# Fitting an antibody to a bacterial cytochrome c domain

The target is a cytochrome c domain-containing protein from a Halobacteriovoraceae bacterium. The site spans helices and loops, including an extended loop that mixes hydrophobic side chains with glutamates.

Target sequence: MKISILLAMLFSASSVIAWDAKKEFTTNCATCHSIGGGDKTGPDLAGVTERREEKWLIKFIQYAPGMIDGDPEDEEYKTPDPLAVKIYKKYEPIKMTEQMLEPEQIKKLLAYIKEQSKGKTAKGKILEVK

The binder is an antibody Fv with a heavy chain (HC) and a light chain (LC), each numbered sequentially rather than by an antibody scheme.

Starting design: VH: DVQLQESGPSLVKPSQTLSLTCSVTGDSIINDNWSWIRKFPGNRLEYMGYVLHDGNANYNPSLKSRISITRDTSKNQYYLDLNSVTTEDTATYYCANKRGRYWGQGTLVTVSA VL: DIVLTQSPATLSVTPGNSVSLSCRASQSVLTSLHWYQQKSHESPRLLIKFASTRESGIPSRFSGSGSGTDFTLSINSVETEDFGMYFCQQNFGNLITFGGGTKLEIK

This is the structural model for those sequences.
């Protein structure tokens, strides 16, 4: 009879730092944006996930200057986006800066904004392009 | 073309405040976020903190009781103040934009009695 | 803090050969891992952002791969101007951190 010794290696997981959308927003976004509190240096974000396409929002948050000015060195951002330009014109000279966030982080940030928007309406003009 | 240049003392005595200036040309500092990074002897890099394009700053927790990053948009400059320095603060100090595309040339600051 | 461990510490190579540099994170950083080059007496230079995207103006012989905890910078056909230090950086956690670096030197 062969007794197989199954050694179960129980490794205690080290402390894991989970990326936190609330902390990201509070640290890097809330200085310029409110969610339902009205415009600051940037627009009120309440309901933004319902009025803008997710793909557009990811692109804008990642590299807003590229969507506003165009970037001839970056094919995805080569041509200015009309809505981004119109939004910038309202809040100039303050331009939203490039965010070093990968798309999954941005999706979690948008989910946070959506949750915080519940029961709130942006206070200020919602800009559109025709 | 955006260019950054550090300036300030190369020698600071222990317990004093290290004060550096980053001068930015080629764009307005209101169009980006700006950071300070230092490189210790032995090639270890440390991210010290940043100031957002609206003037709000965020700091490395290990430094937060001693560090201040501020700016003057009329001079197109931003600043590092590091209080109560010790010899362990001897490093080459770099200014850079937060995403890391533009860097200054770096300035060596020695903290010595 | 998220610790980035780079290996090897020093890599000796003859120009024309290809190399791979490793960066391992102490926890997942998704793709929030960036690579910098620093030549002697120069400032750091961003090479690769988001693990695999070359920064504008970076030669195509540089490439990056990986996600989560294991990342690789590859240099195909090393040129003499490529010698120097290479650092990885993460900005996933609350504190932005750098790896300890890999020195690429002539064999």
């Amino acid at each position: 009879m062969k007794i197989s010794i199954l050694l179960a290696m129980l490794f205690s997981a080290s402390s894991v730092i989970a990326w936190d959308a609330k902390k990201e927003f509070t640290t890097n976004c809330a200085t310029c944006h409110s969610i339902g509190g009205g415009d600051k240096t940037g627009p009120d974000l309440a309901g933004v996930t319902e009025r803008r396409e997710e793909k557009w929002l990811i692109k804008f948050i990642q590299y807003a200057p590229g969507m506003i000015d165009g970037d001839p060195e970056d094919e995805e951002y080569k041509t200015p986006d009309p809505l981004a330009v119109k939004i910038y014109k309202k809040y100039e000279p303050i331009k939203m800066t490039e965010q070093m966030l990968e798309p999954e982080q941005i999706k979690k940030l948008l989910a946070y904004i959506k949750e915080q928007s519940k029961g709130k309406t942006a206070k200020g003009k919602i800009l559109e392009v025709k | 073309d955006v260019q950054l240049q550090e300036s300030g003392p190369s020698l600071v005595k222990p317990s004093q405040t290290l004060s550096l200036t980053c001068s930015v040309t080629g764009d307005s500092i209101i169009n980006d976020n700006w950071s300070w990074i230092r490189k210790f002897p032995g090639n270890r890099l440390e991210y010290m903190g940043y100031v957002l394009h609206d003037g709000n700053a965020n700091y490395n927790p290990s430094l937060k009781s001693r560090i201040s990053i501020t700016r003057d948009t009329s001079k197109n400059q931003y600043y590092l103040d590091l209080n109560s320095v010790t010899t362990e603060d001897t490093a080459t100090y770099y200014c850079a934009n937060k995403r890391g595309r533009y860097w200054g040339q770096g300035t060596l600051v020695t903290v010595s009695a | 803090d998220i610790v980035l461990t780079q290996s090897p510490a020093t890599l000796s190579v003859t120009p024309g050969n290809s190399v791979s540099l490793s960066c391992r994170a102490s926890q997942s950083v998704l793709t929030s891992l960036h690579w910098y080059q620093q030549k002697s007496h120069e400032s750091p230079r961003l090479l690769i952002k988001f693990a695999s995207t070359r920064e504008s103006g970076i030669p195509s012989r540089f490439s990056g791969s990986g996600s989560g905890t294991d990342f690789t910078l590859s240099i195909n056909s090393v040129e003499t101007e490529d010698f120097g230090m290479y650092f990885c950086q993460q900005n996933f956690g609350n504190l932005i951190t750098f790896g300890g670096g890999t020195k690429l030197e002539i064999k």

Nothing here is measured in the lab: structures and binding outcomes are both computational predictions. Each mutant is built on and compared with the baseline, the best design so far, and its changes carry forward only if it becomes the new baseline.

## The acidic loop and its surroundings

For T to E at LC position 31, the predicted binding verdict is strongly unfavorable. This CDR-L1 threonine hydrogen-bonds to target E102. The mutant cannot be placed reliably on the target, but repulsion between neighboring glutamates is a plausible cause.

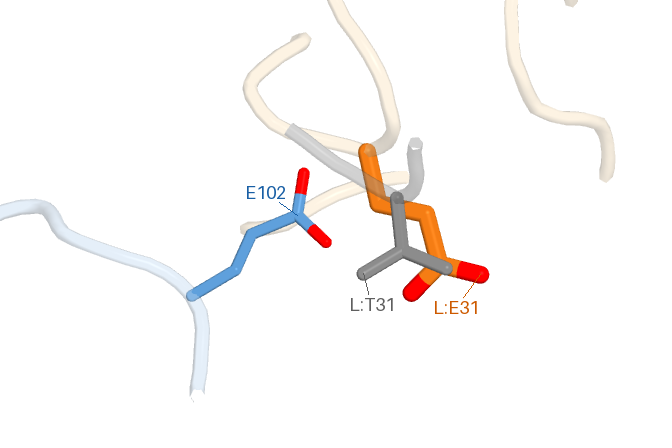
T to E at LC position 31 beside target E102, with the old side chain gray, the new one orange and the target blue. The close-ups each come from a single predicted structure, whose polar contacts are dashed; a bond that most other predictions lack is treated as absent in the text.

When you put R to D at HC position 99 and S to G at LC position 56 into the binder, predicted affinity falls sharply. The CDR-H3 arginine forms a salt bridge with target E98 and rests against M100, while the CDR-L2 serine only grazes target E73. No dependable complex emerges. Charge reversal is the likelier culprit, though the changes are not separated.

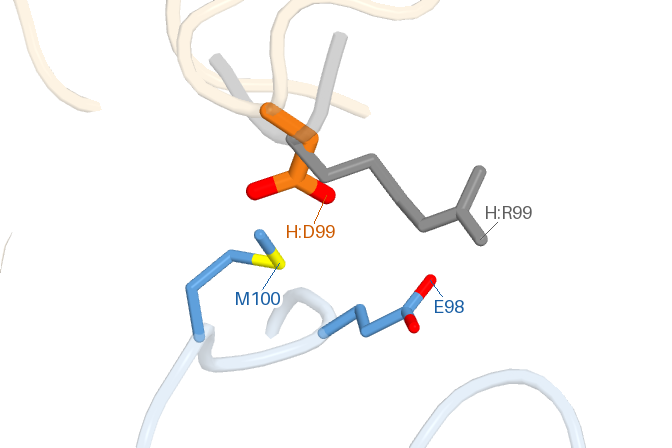
R to D at HC position 99, with target E98 and M100.

The modelled effect of Q to W at LC position 27 is a large reduction in binding. In CDR-L1, the glutamine lies against target V16 and I17 and hydrogen-bonds to the latter's backbone. A bulky indole may be unable to reproduce that fit, although the mutant's geometry is uncertain.

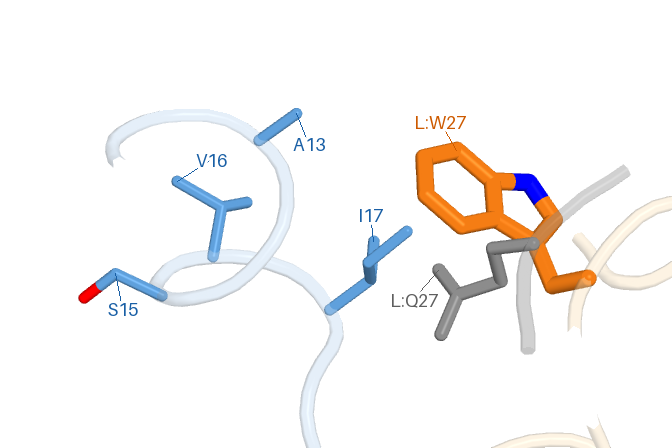
Q to W at LC position 27, with target A13, S15, V16 and I17.

Binding after H to R at HC position 53 is predicted to be far worse than the baseline's. This CDR-H2 histidine sits against target T97. Arginine may be too long or too charged for the spot, but there is no trustworthy arrangement to inspect.

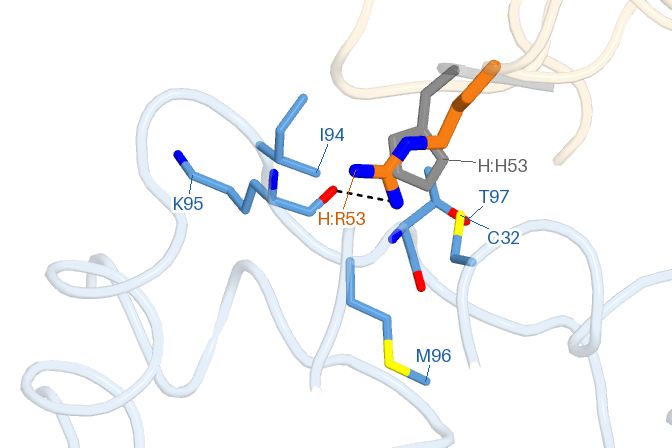
H to R at HC position 53, with target C32 and I94 through T97.

Looking at Y to M at HC position 50 with K to M at LC position 49, the computed verdict is strongly unfavorable. The CDR-H2 tyrosine hydrogen-bonds to target N28, and the framework lysine brushes target E98 and M100. The mutant's placement is unresolved. Losing either the hydroxyl or a positive charge near the acidic loop could matter.

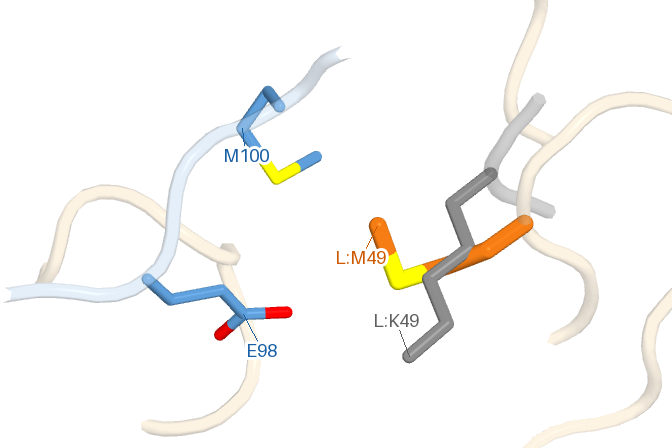
K to M at LC position 49, with target E98 and M100.

With N to G at HC position 33 and L to N at LC position 30, predicted affinity holds about level. Glycine gives up CDR-H1's hydrogen bond to target T97, and HC H53 loses its contact there too. The new asparagine keeps leucine's contact with target E102 and adds a hydrogen bond to it, as does the LC T31 backbone. Gains may offset losses, and the starting design remains the baseline.

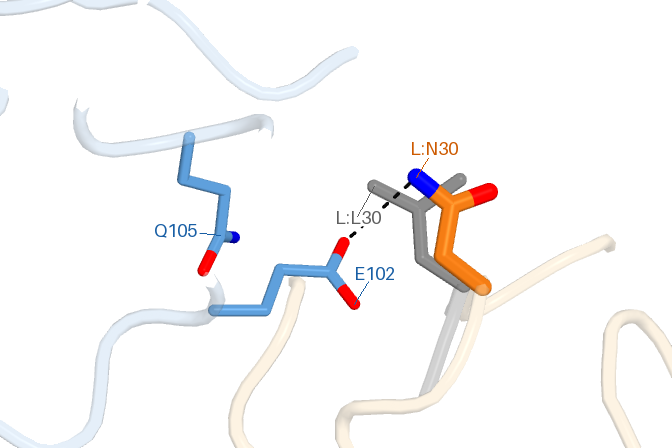
L to N at LC position 30, with target E102 and Q105.

## Around CDR-H2 and CDR-L3

The predicted effect of D to L at HC position 54 with V to I at LC position 29 is an improvement in binding. Leucine trades aspartate's hydrogen bond to target T31 for nonpolar contact with T31, C32 and T41. Elsewhere, HC L52 meets target N28, and hydrogen bonds form from HC N56 to target T31 and from the LC F92 backbone to target W19.

LC position 29 has no lasting target contact before or after, but could influence loop shape, so neither change gets sole credit. Both enter the baseline.

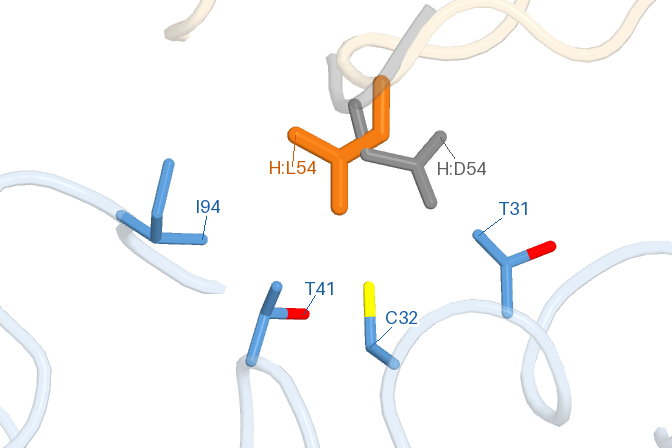
D to L at HC position 54, with target T31, C32, T41 and I94.

After D to R at HC position 32 and F to G at LC position 92, modelled binding is far worse. The arginine gains a salt bridge to target E98, where aspartate only skimmed T97. Glycine in CDR-L3, however, loses phenylalanine's close fit and backbone hydrogen bond with target W19. Hydrogen bonds from LC Q27 to target I17 and LC S56 to target E73 also vanish, suggesting that the light chain is unsettled.

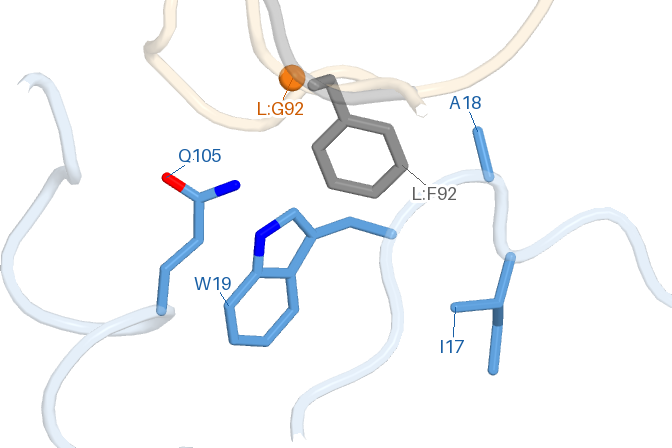
F to G at LC position 92, with target I17, A18, W19 and Q105.

For Y to L at HC position 50 with S to G at LC position 32, the predicted verdict is unfavorable. Each removes a hydroxyl and a hydrogen bond, tyrosine's to target N28 and serine's to target Q105. Neighboring CDR-H2 contacts loosen too, and a new salt bridge from HC R101 to target D71 apparently cannot compensate.

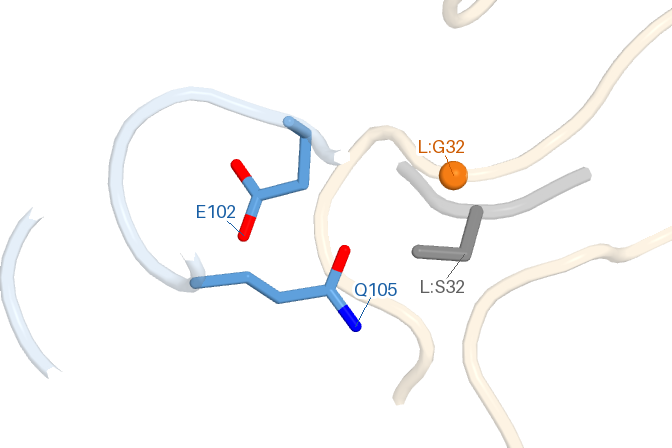
S to G at LC position 32, with target E102 and Q105.

When you combine Y to A at HC position 50 with F to I at LC position 92, expected affinity drops steeply. Alanine does not reach target N28, and isoleucine contacts target Q105 instead of W19. HC N33 also lets go of target T97. New contacts with target D71, D74 and M100 seem a poor substitute for what the aromatic residues provide.

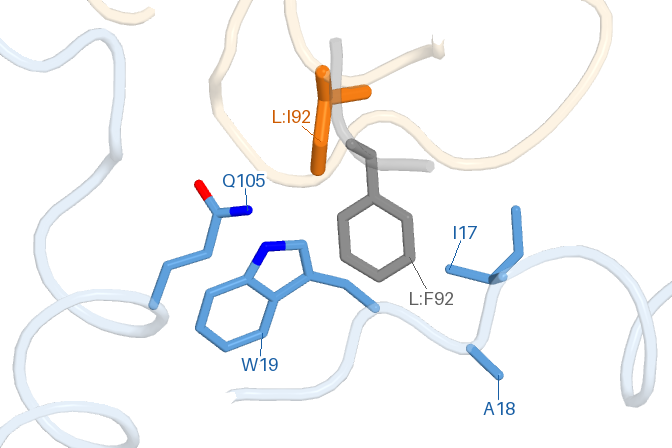
F to I at LC position 92, with target I17, A18, W19 and Q105.

The computed effect of H to V at HC position 53 with N to K at LC position 94 is a reduction in binding. The shorter valine retains only a glancing contact with target T97, though HC I30 picks up target I94. Lysine, like the asparagine before it, lies against target K23, now pairing like charges. Either could be responsible.

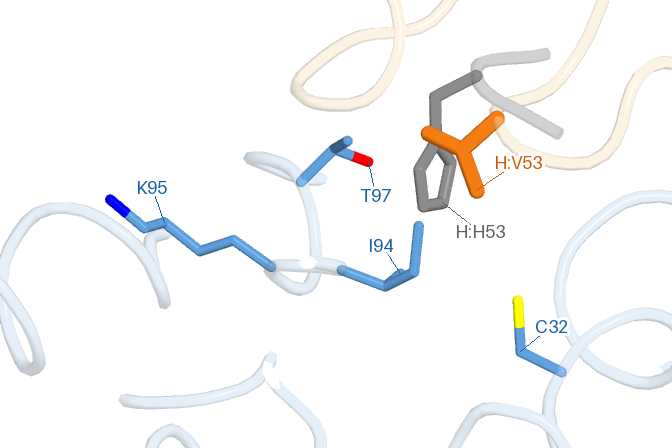
H to V at HC position 53, with target C32, I94, K95 and T97.

## The heavy chain between target T27 and T97

Binding after H to F at HC position 53 and L to D at HC position 54 is predicted to be far worse. Phenylalanine settles against target T41 and I94 instead of T97, while aspartate regains its hydrogen bond to target T31. LC K49 gains a salt bridge to target E98, but HC N33, L52 and N56 all lose interactions, suggesting a less snug heavy chain.

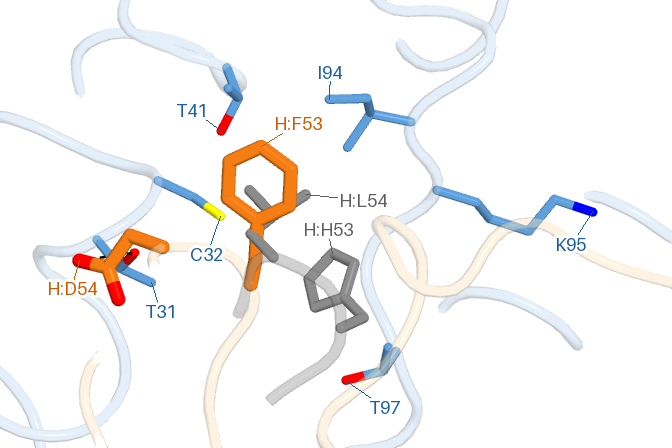
H to F at HC position 53 and L to D at HC position 54, with target T31, C32, T41, I94 and T97.

Looking at N to V at HC position 58, the modelled verdict is unfavorable. Asparagine lightly touches target T27 and N28, and valine only T27. Farther off, HC N33 fits less closely against target T97, and LC F92 loses its backbone hydrogen bond to target W19. The cost may therefore be indirect.

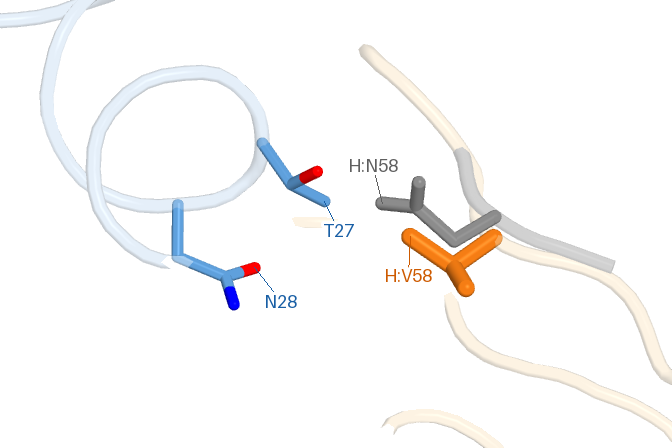
N to V at HC position 58, with target T27 and N28.

When you introduce N to D at HC position 33 and H to L at HC position 53, predicted affinity rises. Both positions still nestle against target T97, and aspartate preserves asparagine's hydrogen bond, so the contacts alone do not explain the gain. A charged acceptor may suit threonine's hydroxyl, and leucine its methyl group. Both changes join the baseline.

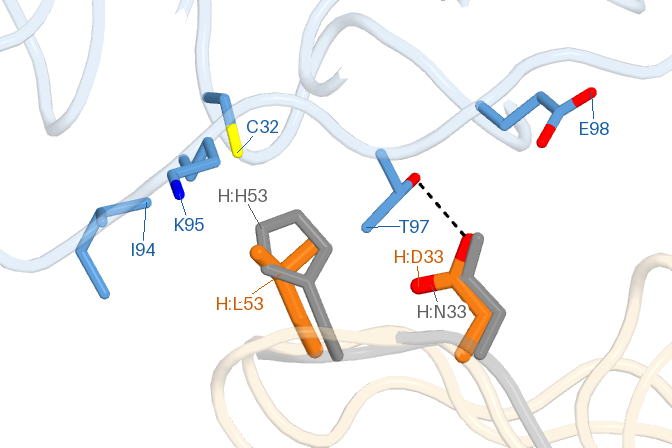
H to L at HC position 53 and N to D at HC position 33, with target C32, I94, K95, T97 and E98.

The predicted effect of L to D at HC position 54, this time alone, is an improvement in binding. Aspartate gives up target T41, stays against T31 and C32, and restores the hydrogen bond to T31. HC Y50 now fits closely against target N28, and HC L53 reaches target I94. This mutant becomes the baseline.

The same change accompanied a large predicted loss beside HC F53, so either its value depends on its neighbors or phenylalanine caused that loss.

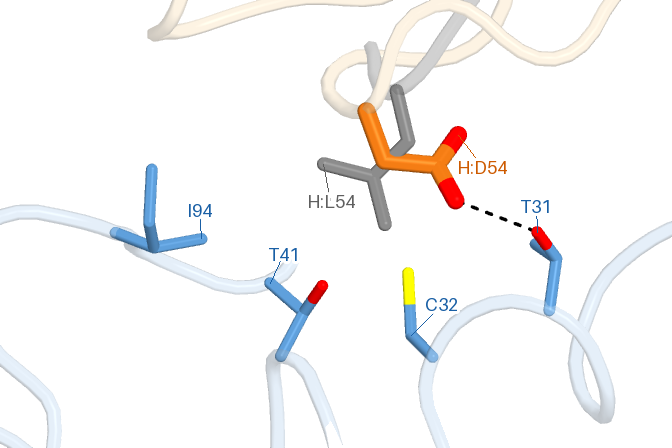
L to D at HC position 54, with target T31, C32, T41 and I94.

After N to Y at HC position 58, computed binding is far worse than the baseline's. Both side chains rest on target T27. HC N56 gains a hydrogen bond to target T31, while HC Y50 loses its close fit with target N28. The added ring may crowd the loop, but these modest shifts do not explain so large a drop.

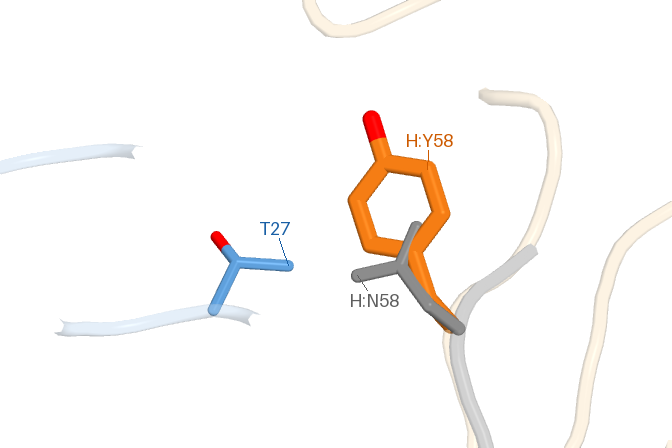
N to Y at HC position 58, with target T27.

For L to V at HC position 53 with N to K at LC position 94, the predicted verdict is unfavorable. Valine keeps target I94 but loses T97, and lysine only skims target K23 and T27, where asparagine sat firmly against K23. Short reach and charge repulsion again remain possible, inseparable explanations.

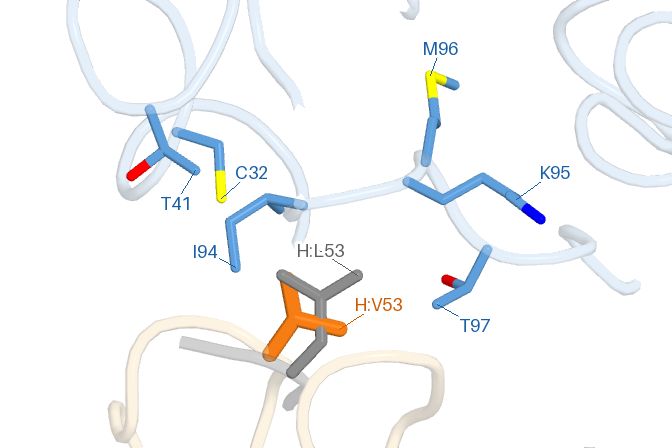
L to V at HC position 53, with target C32, T41 and I94 through T97.

## The whole interface

The best design differs from the start by N to D at HC position 33, H to L at HC position 53 and V to I at LC position 29, with HC position 54 back at its original aspartate. Its interface is confidently modelled, and it is predicted to bind far better than the starting design.

Final design: VH: DVQLQESGPSLVKPSQTLSLTCSVTGDSIINDDWSWIRKFPGNRLEYMGYVLLDGNANYNPSLKSRISITRDTSKNQYYLDLNSVTTEDTATYYCANKRGRYWGQGTLVTVSA VL: DIVLTQSPATLSVTPGNSVSLSCRASQSILTSLHWYQQKSHESPRLLIKFASTRESGIPSRFSGSGSGTDFTLSINSVETEDFGMYFCQQNFGNLITFGGGTKLEIK

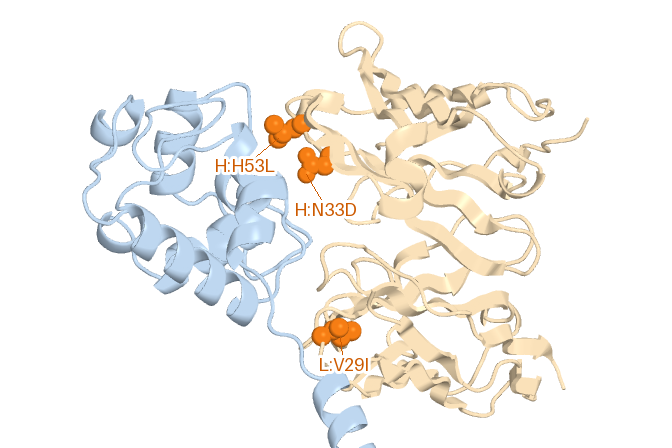
The final complex, with the target pale blue, the binder pale orange and side chains that differ from the start as orange spheres.

On the heavy chain, the predictions favor a hydrogen-bond acceptor and a medium-sized aliphatic residue, HC D33 and L53, together at target T97. They also favor polar partners for target N28 and T31, supplied by HC Y50 and, in this setting, HC D54. HC R99 provides a positive charge for target E98, and asparagine is preferred to valine or tyrosine at HC position 58.

On the light chain, they favor an aromatic LC F92 against target W19, a slender polar LC Q27 beside target I17, and neutral LC T31 and N94 near target E102 and K23, respectively. The rings of LC H34 and F50 cover target M100, though no mutant tests them.

The predictions argue against placing like charges face to face, trimming the aromatics at HC position 50 or LC position 92, and adding bulky side chains at HC positions 53 and 58 or LC position 27.